Client: A phenylalanine sits on a loop of my target, an acetaldehyde dehydrogenase from Burkholderiales, facing my nanobody.

The target sequence is: MTSTREAVVATPHALRVIGELQQRHGALMFYQSHGCCDGSTPMCFVQGEMGLNASDVLLGQIGGVPFYASEAQAEYLQATQLVIDVGQGSLGTFSLEDADGLHFKALSRLWPEPEALPEAQPPRG

The starting nanobody, numbered sequentially rather than by an antibody scheme, is: QVQLQESGGGLVQAGGSLRLSCAASGYNFENSNSGWYRQAPGKEREFVAAIGRLGTTLYADSVKGRFTISRDNAKNTVYLQMNSLKPEDTAVYYCAAADPGDAHPKYWGQGTQVTVSS

In silico complex, binder last:
């Protein structure tokens, strides 16, 4: 195993829920939604149920499940590690865990030794 | 103009069946997630079932084994087959859909009443 630095990781509780969803549904995928207003929500689908744009980025994997985000979200998160956890309660979304009365949630944290920030990039669109 | 129109609600005795339909127009139906929610008087709207663009289905625990969601892309229609109905299933049922690439319901129908008598 040669993992140097993971942009996205999951708590033990999230890994357990991911494993249960994999057993029930097969191959999965995550997409970090921009969310409305104050935040973004990780959303879980069967692989392929969420259509990816050409500009979407693979941030990494959690529990063996690919985790995607928009290019803009990936740029925003460059200096941070995204930690995926599970909360109690349905948020009323189409995410797979919502049917079990759960919701995935994300927290950003700085890495202990942040990588150098990239040079400024042009605004998108 | 995006429109979702439910039909098929009504009064039924406990143990009976109903089939709800949701006709969709004005958006990319075949690439969107669709679902059914319900709201009983004095309660918050709750998730019932969802179906994805590839046909993956989800159900609330309270309806598993009794309700079946399906879709027909040729007719731009989502169905909810409700069997073994209980008085607790009494509610207004709403069809909902998200934009492609999103899981947050954005478009909603006006609702259809389902009443299950004991």
């Amino acid at each position: 195993m040669t993992s140097t630095r993971e942009a996205v990781v999951a708590t033990p509780h999230a890994l357990r829920v991911i494993g249960e969803l994999q057993q029930r549904h097969g191959a999965l995928m995550f997409y970090q939604s921009h969310g409305c207003c104050d935040g973004s929500t990780p959303m879980c689908f069967v692989q392929g149920e969420m259509g990816l744009n050409a500009s979407d980025v693979l941030l990494g994997q959690i529990g063996g499940v690919p985790f995607y985000a928009s290019e803009a979200q990936a740029e925003y998160l460059q200096a941070t590690q995204l930690v995926i956890d599970v909360g109690q309660g349905s948020l009323g979304t189409f995410s797979l865990e919502d049917a079990d009365g759960l919701h995935f949630k994300a927290l950003s944290r700085l890495w202990p030794e942040p990588e150098a920030l990239p040079e400024a990039q042009p605004p998108r669109g | 103009q995006v429109q979702l129109q439910e039909s098929g609600g009504g009064l039924v005795q406990a143990g009976g069946s109903l089939r709800l339909s949701c006709a969709a127009s004005g958006y990319n139906f075949e690439n969107s997630n669709s679902g059914w929610y319900r709201q009983a008087p004095g309660k918050e709207r709750e998730f019932v079932a969802a179906i994805g663009r590839l046909g993956t289905t989800l159900y609330a625990d309270s309806v598993k084994g009794r309700f079946t969601i399906s879709r027909d892309n040729a007719k731009n229609t989502v169905y909810l087959q409700m069997n073994s109905l209980k008085p607790e299933d009494t509610a207004v049922y709403y069809c909902a859909a998200a934009d492609p690439g999103d899981a947050h319901p954005k478009y909603w129908g006006q609702g259809t009443q389902v009443t299950v008598s004991s």

Consultant: That is the target's Phe94, initially touched by all three CDRs, while CDR2 also meets the target's Glu49. Every structure and binding outcome here is computed, not measured. Each round builds on the best design so far, the parent sequence.

Client: Does A50Y help or hurt?

Consultant: It is predicted to help. Ala50 in CDR2 only rests against the target's Phe94. Tyrosine keeps that contact and hydrogen bonds to the target's Glu49, which plausibly outweighs the bond Arg53 loses there. A50Y joins the parent sequence.

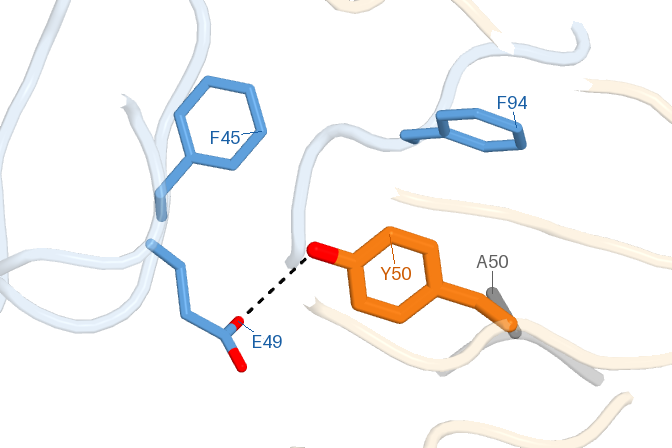
A50Y near the target's Phe45, Glu49 and Phe94, with the old side chain gray, the new one orange and target residues blue. These views use one predicted model apiece and draw its polar contacts as dashes; the text counts only contacts that most of the models share.

Client: Sort A103W into one of three bins: stronger binder, weaker binder or no change.

Consultant: A much weaker binder, as modelled. Ala103 in CDR3 nestles against the target's Met43, Phe45 and Phe94, with a backbone bond to the last. The variant has no reliable placement, probably because tryptophan is too bulky for that space.

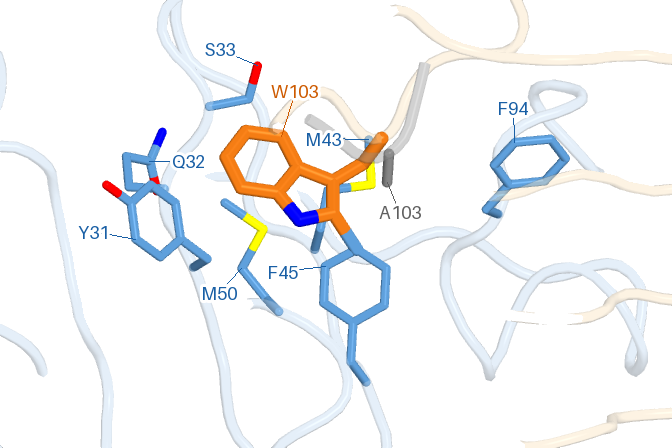
A103W beside the target's Met43, Phe45 and Phe94.

Client: I'm worried G52E might wreck binding. Should I be?

Consultant: Yes, binding is predicted to worsen sharply. Gly52 in CDR2 just grazes the target's Glu49, so glutamate could bring two negative charges together. That is an inference, since the variant's position on the target is uncertain.

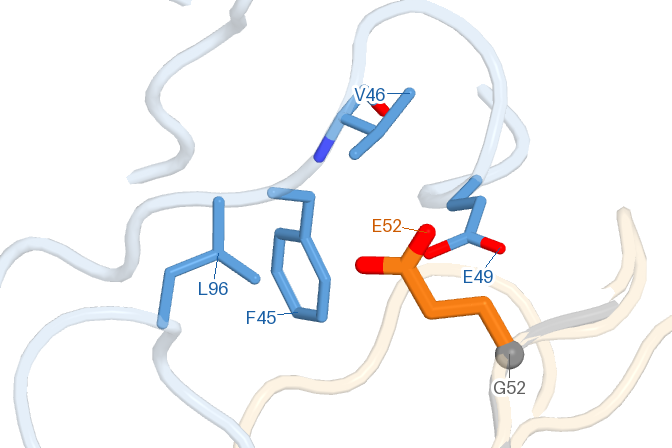
G52E laid onto the earlier design's pose, near the target's Phe45, Glu49 and Leu96.

Client: If G52R/L58Y were built, would it beat the parent sequence?

Consultant: Probably not; it is expected to fall far short. Arginine might seem a match for the target's Glu49, but the pair yields no dependable pose. It also replaces Leu58 in CDR2, which lies against the target's Leu96 and Ala99, so either mutation could be responsible.

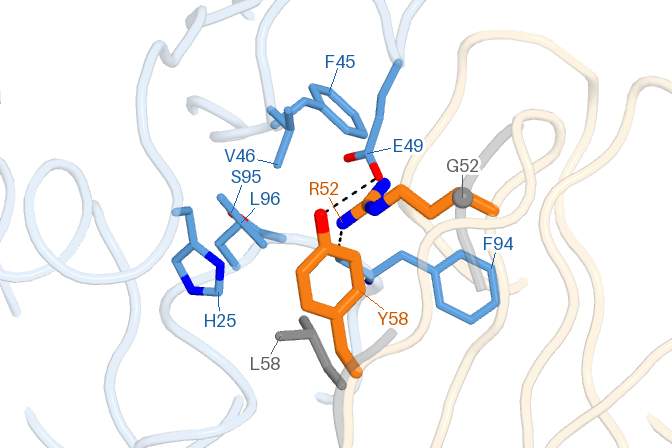
G52R/L58Y near the target's His25, Glu49 and Leu96.

Client: Would L58G hurt how this binder sticks?

Consultant: Yes, it's predicted to hurt. Glycine removes the side chain covering the target's Leu96 and Ala99, and the placement becomes doubtful. That hydrophobic patch appears to need a partner of about leucine's shape.

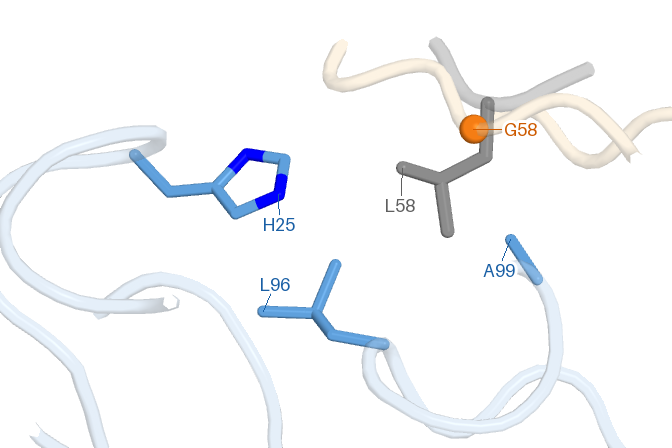
L58G beside the target's His25, Leu96 and Ala99.

Client: Does G52Y/R53K help or hurt?

Consultant: It helps greatly in the predictions. Where glycine offered almost nothing, Tyr52 lies against the target's Phe45, Glu49, Phe94 and Leu96 and hydrogen bonds to the Phe94 backbone. Lys53 still contacts Glu49 but loses arginine's bonds to the target backbone.

The binder's Tyr50 trades its Glu49 bond for bonds to the backbone of the target's Thr93 and Phe94, and framework Phe47 reaches the target's Asp98. An aromatic ring filling a hydrophobic gap is an appealing explanation, though neither mutation is tested alone. Both carry forward.

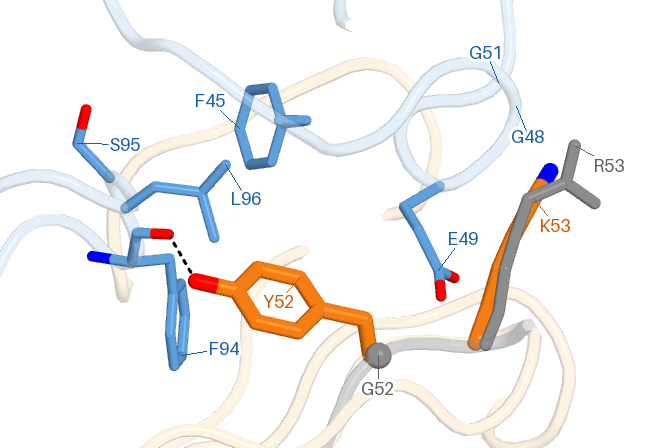
G52Y/R53K among the target's Phe45, Glu49, Phe94 and Leu96.

Client: Which bin does Y52H/K53L go in: stronger, weaker or unchanged?

Consultant: Predicted much weaker, with no trustworthy pose. Histidine is shorter and more polar than tyrosine, so it may neither fill the gap nor reach the target's Phe94 backbone. Leucine also removes a positive charge beside the target's Glu49, and the effects can't be separated.

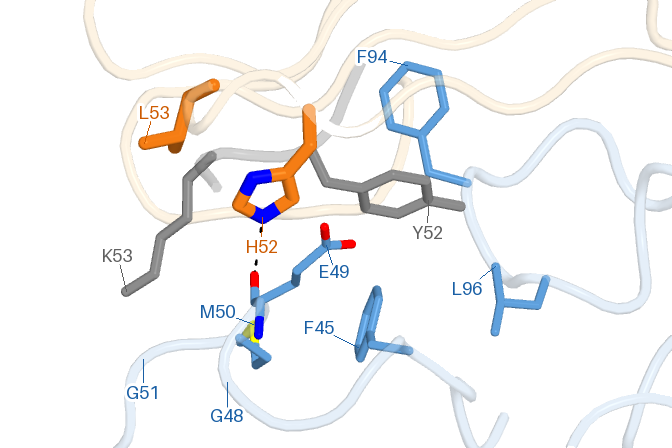
Y52H/K53L near the target's Phe45, Glu49 and Phe94.

Client: Should I worry about G35S/P105V?

Consultant: Yes, modelled binding drops steeply. Ser35 in CDR1 meets the target's Phe94 more fully than glycine, and Val105 in CDR3 swaps proline's contact with the target's Thr93 for a backbone bond to its Gly92. However, framework Tyr37 loses its own Gly92 bond, Tyr50 its Phe94 bond, and Phe47 its Asp98 contact. The new contacts seem to come at the cost of the wider fit.

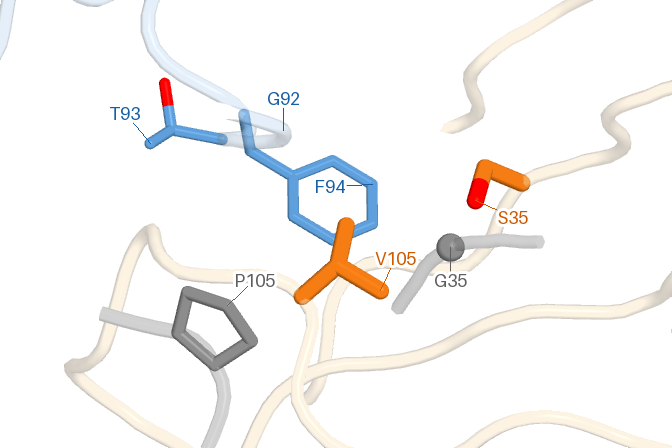
G35S/P105V beside the target's Gly92, Thr93 and Phe94.

Client: Assuming N33R were built, would it outdo the parent sequence?

Consultant: Probably not; they are predicted to be about even. Asn33 in CDR1 touches the target's Phe94, and arginine adds its Phe45 without forming a salt bridge. Small losses at the binder's Lys53 and Ala103 may cancel that gain. Asn33 stays.

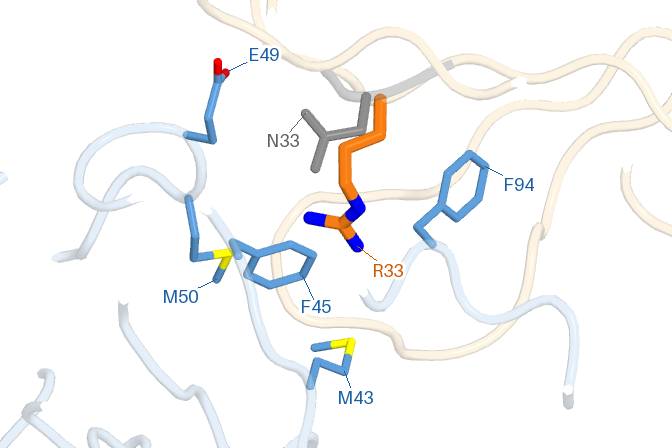
N33R near the target's Phe45, Glu49 and Phe94.

Client: Would N33V/K53T hurt binding?

Consultant: No, the model suggests no real effect. Valine keeps asparagine's contact with the target's Phe94, and Thr53 retains lysine's hold on the target's Glu49 while adding bonds to its backbone. A positive charge at 53 thus looks dispensable, at least in this pair. The parent sequence stands.

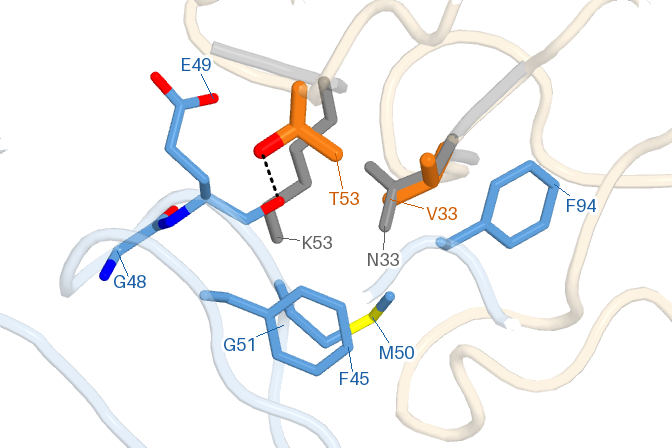
N33V/K53T near the target's Glu49 and Phe94.

Client: Does going back with Y50A help or hurt?

Consultant: It hurts badly, by prediction. Tyr50 by now hydrogen bonds to the target's Asp98 and to the backbone of its Thr93 and Phe94. Alanine only touches Phe94, and Phe47 also loses Asp98. This single mutation shows how much the design leans on that tyrosine.

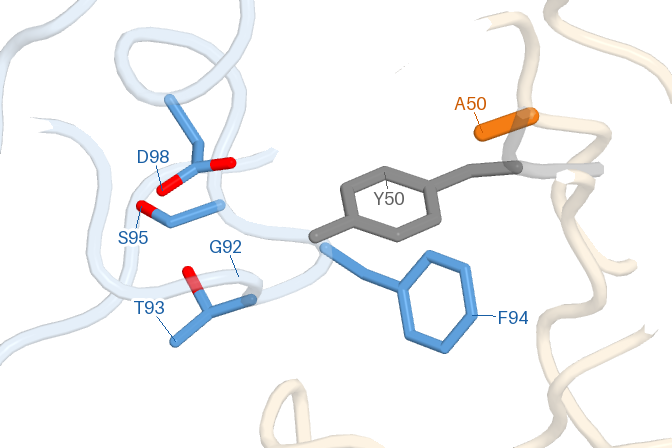
Y50A beside the target's Thr93, Phe94 and Asp98.

Client: Stronger, weaker or no change for G55R/P105M?

Consultant: Weaker, as computed. Arg55 in CDR2 only skims the target's Glu49, as glycine does. Met105 adds the target's Gly92 to proline's contacts, but Tyr37 loses Gly92 entirely and Phe47 loses Asp98. Methionine may displace Tyr37, though the arginine could also contribute.

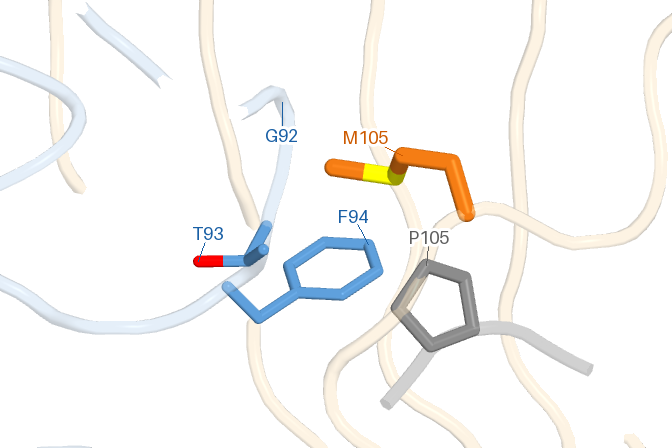
P105M beside the target's Gly92, Thr93 and Phe94.

Client: I'm worried A103G might wreck binding. Should I be?

Consultant: No, it is expected to enhance it. Alanine presses on the target's Met43, Phe45 and Met50, whereas glycine merely brushes them, and the binder's Asn33 gains a bond to the target's Glu49 backbone. Given the tryptophan result, I infer that this spot is tight and losing a methyl lets the binder settle. A103G enters the parent sequence.

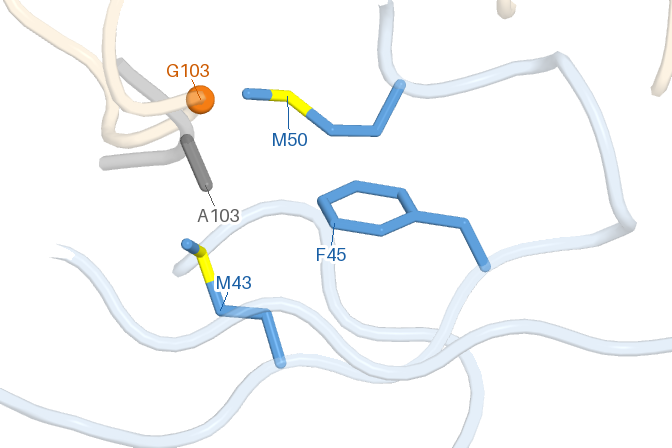
A103G beside the target's Met43, Phe45 and Met50.

Client: Would a Y52G/T56I variant beat the parent sequence?

Consultant: Probably not; its predicted binding is far poorer. Glycine gives up Tyr52's broad hydrophobic contact and its bond to the target's Phe94. Ile56 in CDR2 touches the target's Val46 and Glu49 but loses threonine's hydrogen bonds to Glu49. Tyr50 also loses its bonds to the target backbone. Both mutations remove interactions, so neither takes sole blame.

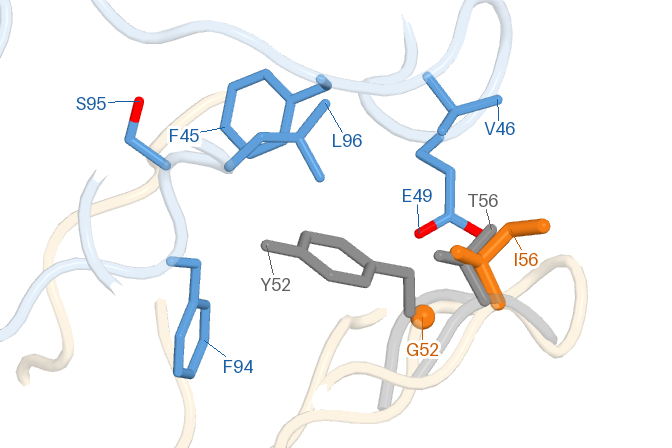
Y52G/T56I near the target's Val46, Glu49, Phe94 and Leu96.

Client: Would G55A hurt how it sticks?

Consultant: Yes, it's predicted to hurt a lot. Both residues hardly reach the target's Glu49, so direct contacts don't explain it. Elsewhere, Asn33 loses its Glu49 bond, Tyr50 its Phe94 bond, and Phe47 its Asp98 contact. Perhaps the CDR2 turn needs a backbone shape that glycine adopts most easily.

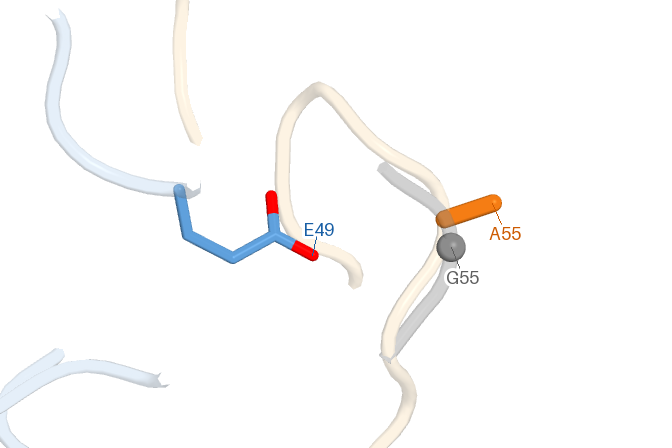
G55A beside the target's Glu49.

Client: Does N33D/D102G help or hurt?

Consultant: It hurts heavily in the model. Asp33 still touches the target's Phe94, but replaces a bond to the Glu49 backbone with a negative charge near that glutamate. In CDR3, Gly102 gives up aspartate's contact with the target's Ser33. Repulsion is plausible, since arginine and valine were tolerated at binder position 33, but a looser CDR3 could matter too.

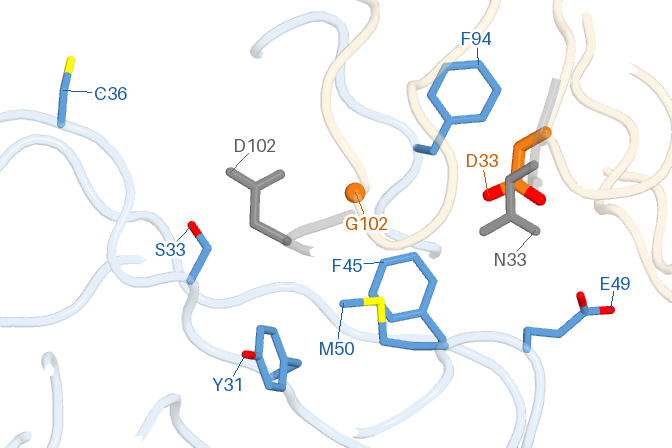
N33D/D102G near the target's Ser33, Glu49 and Phe94.

Client: Which design comes out best overall?

Consultant: The one carrying A50Y/G52Y/R53K/A103G. It has a confidently modelled interface and is predicted to bind far better than the start.

Its sequence is: QVQLQESGGGLVQAGGSLRLSCAASGYNFENSNSGWYRQAPGKEREFVAYIYKLGTTLYADSVKGRFTISRDNAKNTVYLQMNSLKPEDTAVYYCAAADPGDGHPKYWGQGTQVTVSS

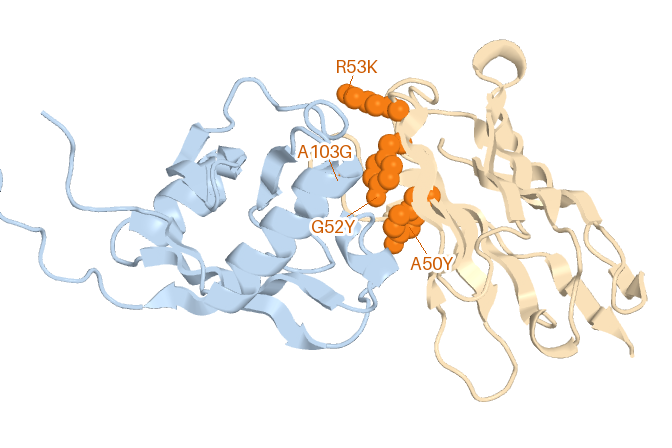
The whole final complex, with the target pale blue, the binder pale orange and side chains that differ from the start as orange spheres.

Client: So what does this target want from a binder?

Consultant: The predictions favor tyrosines at binder positions 50 and 52, with rings against the target's Phe94 and hydrogen bonds to that loop's backbone. The evidence is cleanest for Tyr50, as Tyr52 only comes and goes with other mutations. They also favor leucine at 58 over the target's Leu96 and Ala99, and glycine at 55 and 103.

Around the target's Glu49, the favored design relies on hydrogen bonds from Thr56 and the CDR2 backbone rather than salt bridges, and positions 33 and 53 allow some variety. Pro105 is best kept, though its replacements come only in pairs of mutations. The framework's contacts also seem worth preserving: Tyr37 with the target's Gly92, and Phe47 with its Asp98, which several weaker variants lose.

The predictions argue against acidic side chains near Glu49, bulk at 103, and stripping the side chains from 50 or 58.